Target, a DUF1311 domain-containing protein from Ramlibacter (possibly just one domain of it): MSENRRTAAIALAFAFLPASGRGDGPADDLPVCCNVVVDSYRNYTRQALDRCRRSVRLRPHERVETDDSAKMRNCIAAGTRESRARLTPALRALRTRGARDALKHYHDIFETTLAGVEPTLEEPVAAYEQRQSSLRHSLAHAWTRFELEER

Starting design, a 66-residue minibinder: SIEEALEELKEAIDESDRESGGRGSRRQRRRNRRRLRRIKRKARSGEDPDSIRRAIAVVKEDLESA

Backbone model:
């Protein structure tokens, strides 16, 4: 998805976006893209979800299983700790309270989403997949809300 | 289409602006217009259509809760 901090998807590959963003006067019209520290934070949260999801097996049977529940819980705990550490400098890079509040909200949703990687007891595969879809939607929505803030 | 969704959003913002008044409403009107411009820029930059629709939905939700 995001490649690295320099290409927070579009930012550096389309450097002309920042330049064109000044065309209508207020800098707040610029695309929300070009902050390396914030992008690094977001990329970390996505990588942590992908990493911890690898412990989950979707079998042809009705319920979800995990290869190693302790390993998954350790992954979730580490992802929570490390994302919090990365959140602090990301918040300091933001200039408005609205942006900081929106990123904090994204982070709260992320912690819920990461914890949600762990299946509930006897959870059917269909239910687990629906719950993951809802969590991913909520996380994407929270990120979008942040992107619309004046940084 | 994205263009139809953006037009609907603009109309919703215009309606919200007509219903509001006072100094606090002026700040909110500016914010709504800023957000619309940001979404239009996302669309022009070739961002994924689902991302654009999600941004439209966020603004519509905020308008309805105001």
């Amino acid at each position: 998805m995001s490649e690295n901090r320099r290409t927070a998807a579009i930012a550096l590959a389309f450097a002309f976006l920042p330049a064109s963003g000044r065309g209508d006067g207020p800098a707040d019209d610029l695309p929300v893209c070009c902050n390396v520290v914030v992008d690094s934070y977001r990329n970390y949260t996505r990588q942590a979800l992908d990493r911890c999801r690898r412990s989950v097996r979707l079998r042809p049977h009705e319920r979800v299983e995990t290869d190693d529940s302790a390993k998954m819980r350790n992954c979730i705990a580490a992802g929570t700790r490390e994302s919090r550490a990365r959140l602090t400098p990301a918040l300091r890079a933001l200039r408005t309270r609205g942006a900081r509040d929106a990123l904090k909200h994204y982070h709260d949703i992320f912690e819920t989403t990461l914890a949600g990687v762990e299946p509930t007891l006897e959870e059917p595969v269909a239910a687990y997949e629906q719950r993951q879809s809802s969590l991913r939607h909520s996380l994407a929505h929270a990120w979008t809300r942040f992107e619309l803030e004046e940084r | 289409s994205i263009e139809e969704a953006l037009e609907e959003l603009k109309e919703a913002i215009d309606e919200s602006d007509r219903e509001s008044g006072g100094r606090g409403s002026r700040r909110q009107r500016r914010r709504n217009r800023r957000r619309l411009r940001r979404i239009k820029r996302k669309a022009r930059s070739g961002e994924d259509p689902d991302s654009i629709r999600r941004a439209i939905a966020v603004v519509k939700e905020d308008l309805e809760s105001a």

The site lay mainly on the target's last helix and tail, from H137 to R151, with a loop around P31 alongside. Binder helix 2 offered basic side chains to the acidic target residues D28, E147, E149 and E150. On binder helix 3, V58 rested against the target helix, while E61 and D62 paired with target R145. All structures and binding outcomes here came from a prediction model, and none was measured experimentally.

Each candidate was made from the best design so far, the template, and compared with it. Mutations always refer to the binder.

The first candidate combined R38K, R41M and V58A, and predicted binding was greatly reduced. The model could no longer place the binder reliably. Binder V58 had nestled among target H141, T144, R145 and L148, so alanine may have left a hollow, although the helix 2 mutations could also have contributed.

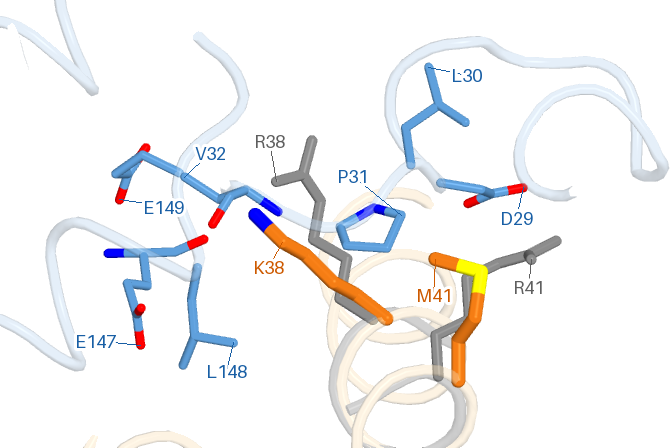
R38K and R41M overlaid on the earlier pose near target D29, E147 and L148, with old side chains gray, new ones orange and target residues blue. Only one of the repeated predictions is pictured each time, with dashes for its possible hydrogen bonds; some don't hold up in repeat predictions, and the text doesn't count them.

R35V gave a large predicted loss, again with no dependable binding mode. The arginine, on helix 2, had lain against target L148 and formed a salt bridge with target E149. A short, branched valine offers neither that reach nor that charge, and suits a helix less well.

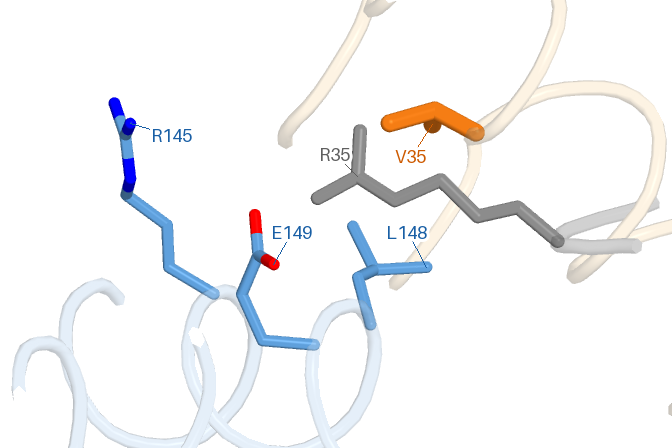
R35V with target R145, L148 and E149.

With E61A, the modelled interface deteriorated. The glutamate had hydrogen-bonded to target H141 and paired with target R145, whereas alanine made no lasting contact. Those polar interactions were probably worth keeping.

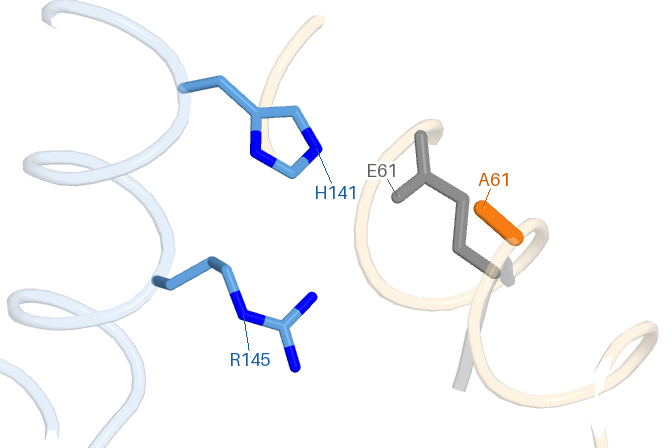
E61A with target H141 and R145.

R41Y, on helix 2, was predicted to improve binding. Arginine had only grazed target D29, but tyrosine settled against target L30 and P31, nonpolar partners that suit an aromatic ring. The binder shifted, and its R38 left target L148. This candidate became the template.

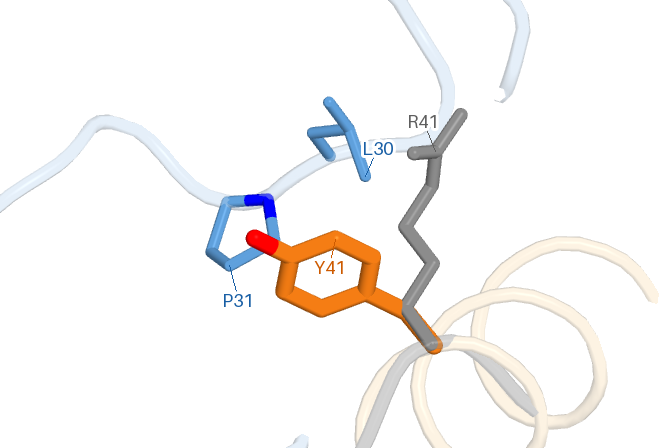
R41Y with target L30 and P31.

Next came R38K, Y41R and R54L, and predicted binding was improved. In a shifted pose, binder K38 hydrogen-bonded to the backbone of target E147 and E150, where arginine had reached E147 and E149, and it also lay against L148. On helix 3, L54 gave up a hydrogen bond to target T144 but still covered A140, H141 and T144, a patch that plausibly suits a nonpolar side chain. The restored R41 leaned on target D28. No mutation could be credited alone, and all three were carried forward.

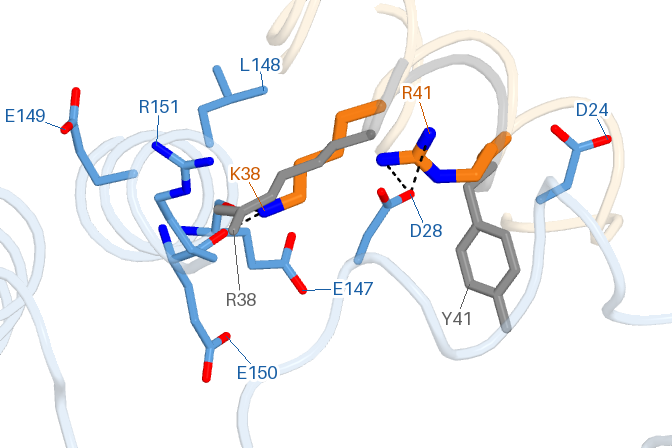
R38K and Y41R with target D28 and E147 through R151.

L6I, L54Q and V58I together produced a predicted loss. Binder position 6, on helix 1, stayed clear of the target, and I58 kept valine's partners. Q54 hydrogen-bonded to target T144 but withdrew from A140 and H141, suggesting that covering this patch mattered more than the hydrogen bond.

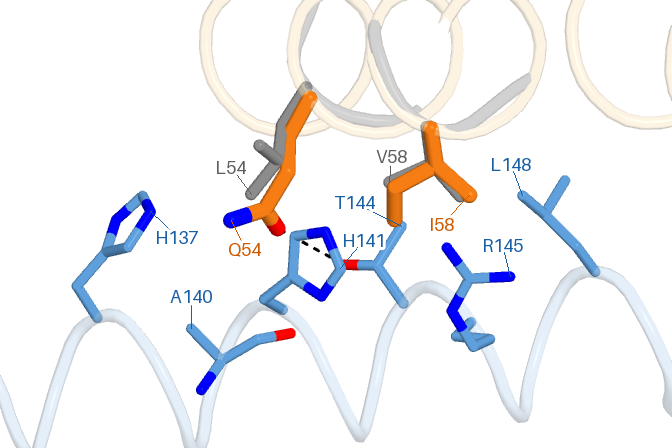
V58I and L54Q with target A140, H141, T144, R145 and L148.

The modelled interface deteriorated sharply with R35F, R41N and L54K. Binder F35 lay against target L148 and E149 but could not form a salt bridge, N41 lost target D28, and K54 only brushed target T144. As the pose moved, binder R31 also lost its pairing with target E149, though R34 picked one up. The damage may have come from several places.

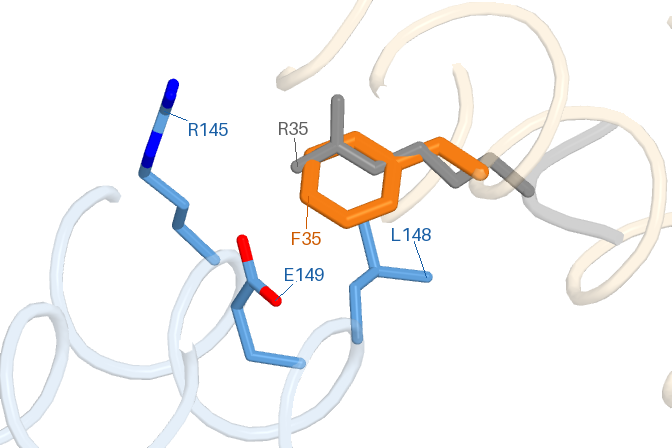
R35F with target R145, L148 and E149.

K38E, E61L and D62W were predicted to impair binding severely, leaving the binder's placement uncertain. Glutamate at 38 would bring negative charge to the acidic target tail and could not donate lysine's hydrogen bonds. The other two mutations removed the binder's acidic partners for target R145.

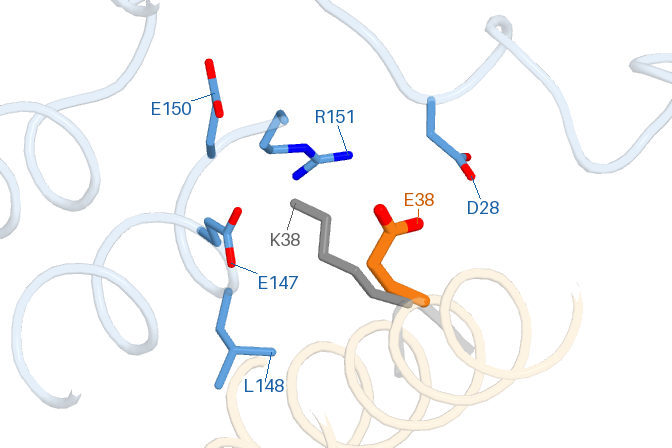
K38E overlaid on the earlier pose near target D28, E147, E150 and R151.

A large predicted loss followed K38L, R44A and E61G. Binder L38 touched target R151 in place of lysine's backbone hydrogen bonds, and G61 lost target H141 and R145, echoing E61A. Glycine may also have loosened helix 3. Binder position 44 had no persistent contact before or after.

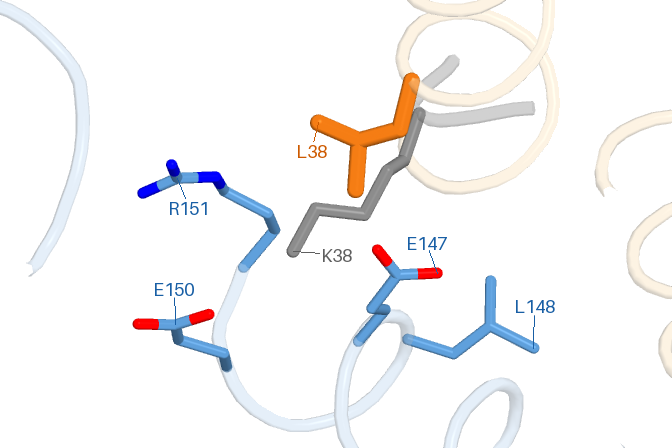
K38L with target E147, L148, E150 and R151.

For K38F, E61D and D62N, predicted binding was also much reduced, and the pose changed. Binder F38 lay across target E147, L148 and R151 without lysine's hydrogen bonds. D61 kept its charge but lost its contacts, presumably being too short, and the neutral N62 only skimmed target R145.

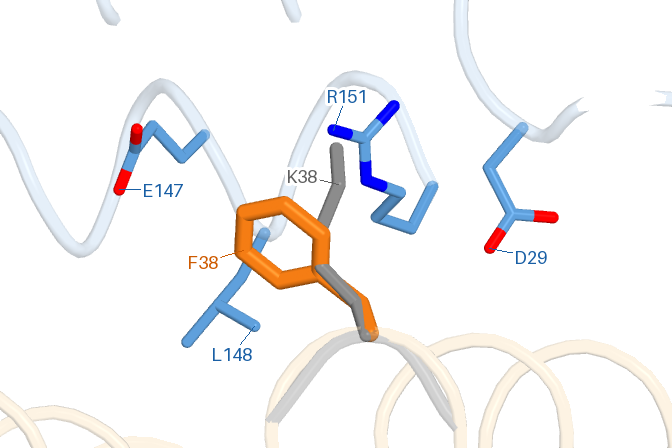
K38F with target D29, E147, L148 and R151.

S45R left predicted binding essentially unchanged. Neither side chain at this helix 2 position engaged the target consistently, and the template kept its serine.

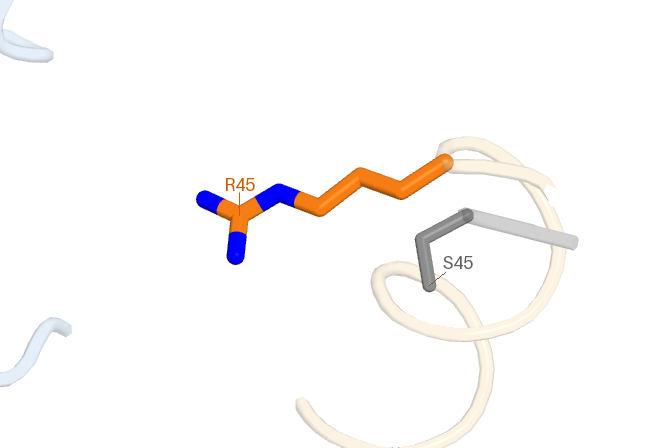
S45R, with no target residue near enough to draw.

The candidate carrying R33M, R35M and R53Y showed a large predicted loss. Binder M35 touched target L148 but lacked the salt bridge to E149, and binder K38 traded its backbone bonds to target E147 and E150 for one to R151. Binder positions 33 and 53 stayed off the interface, though effects on the fold could not be excluded.

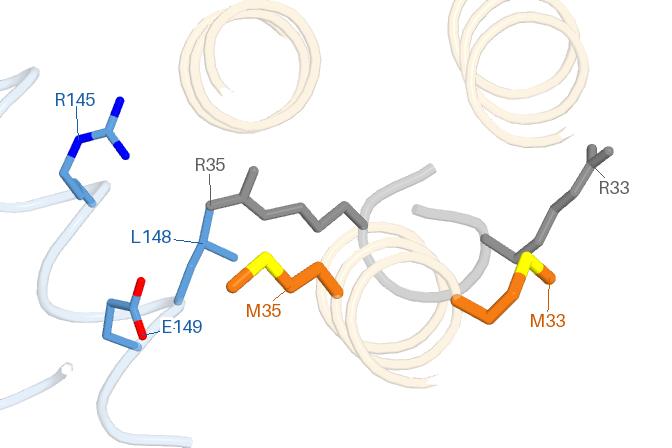
R35M and R33M with target R145, L148 and E149.

With R31N, K42R and L54V, predicted binding was heavily reduced and no reliable pose emerged. Asparagine could not reproduce binder R31's salt bridge to target E149, and valine may have been too short to cover target A140 and H141. K42R at least preserved the charge that had faced target E147.

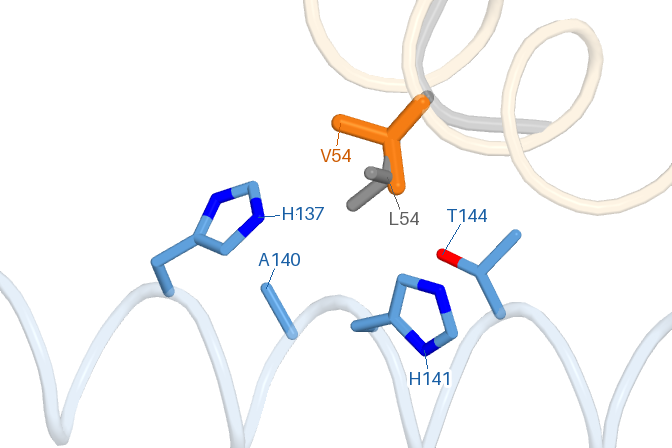
L54V overlaid on the earlier pose near target H137, A140, H141 and T144.

K42M, S45R and E47R brought a predicted gain. Binder M42 gave up its salt bridge with target E147, but R47, in the loop after helix 2, took over that pairing, where glutamate had made no lasting contact. Binder R45 brushed target P31 and V32, while binder K38 and A55 gained contact with target E147 and L148, respectively. Since S45R alone had been neutral, the relocated salt bridge was a plausible explanation, though it was never isolated. This became the template.

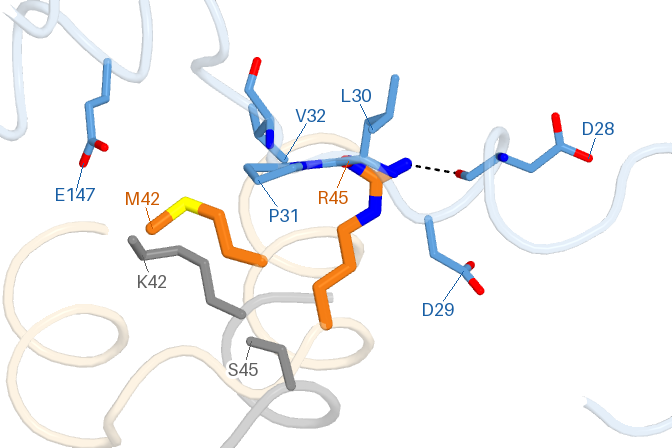
S45R and K42M with target D28 through V32 and E147.

Predicted binding was about the same with Q28E. This binder position on helix 2 stayed out of contact as either residue, and the mutation was not kept.

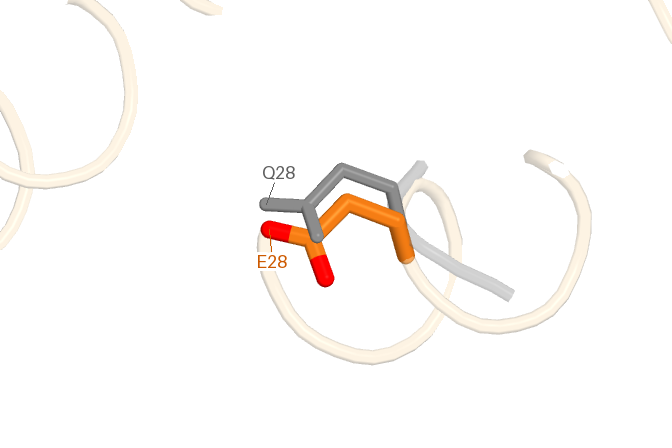
Q28E, with no target residue within drawing range.

R35D, I39V and A55Q were predicted to impair binding greatly. Binder D35 gained a salt bridge with target R145 but sat near the like-charged E149. The smaller V39 nearly lost target L148, while Q55 reached both T144 and L148. The pose shifted, breaking the bonds from binder R31 to target E149 and from binder K38 to the target E147 backbone, which the new contacts apparently could not offset.

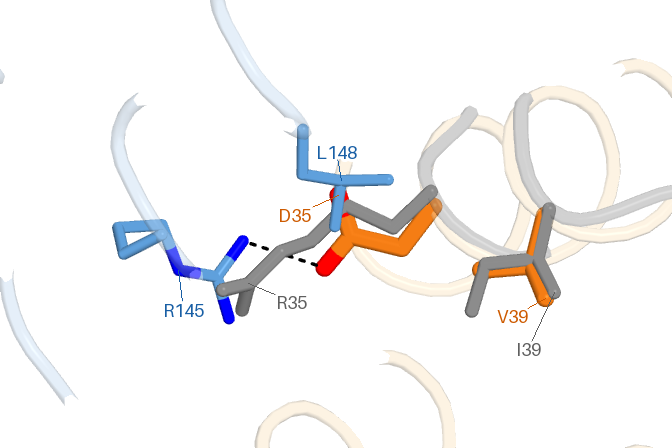
R35D and I39V with target R145 and L148.

R35M on its own gave a predicted loss. Methionine kept contact with target L148, added E149 and removed a positive charge near target R145, while binder K38 lost some contact with target E147. Arginine had no salt bridge in this template, so the contacts explained little. Its charge may still have suited the acidic tail overall.

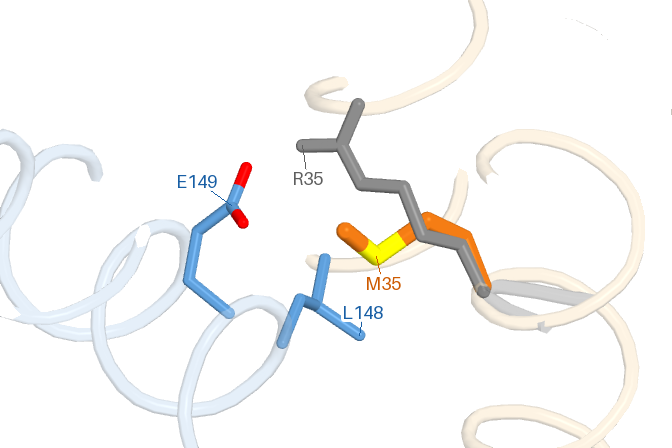
R35M with target L148 and E149.

The best design was therefore the K42M, S45R and E47R candidate, which also inherited R38K and R54L. Its predicted binding was far better than the starting design's, and its interface was modelled with confidence.

Final sequence: SIEEALEELKEAIDESDRESGGRGSRRQRRRNRRRLRKIKRMARRGRDPDSIRLAIAVVKEDLESA

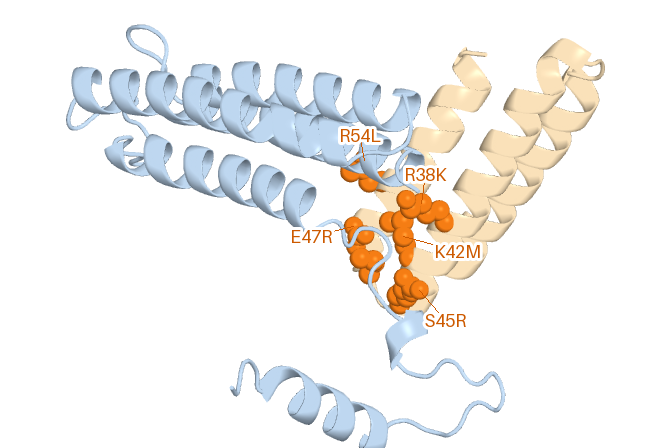
The final complex, with the target pale blue, the binder pale orange and side chains that differ from the start as orange spheres.

For this target, the predictions favored a nonpolar core with charged partners around it. The core consisted of binder L54 over target A140, H141 and T144, V58 against the same helix, and I39 and A55 against target L148. Binder position 61 did best as a glutamate long enough to reach target H141, with D62 beside it to pair with target R145. The acidic target tail favored positive side chains on the binder: R31 for E149, R47 for E147, K38 for backbone hydrogen bonds, and arginine at 35, where every replacement came with a predicted loss.

The predictions argued against removing the positive charge at binder positions 35 or 38, shortening E61, or swapping L54 for a polar or smaller residue. Apart from positions 35 and 61, these cautions rested on combined mutations and so were less certain.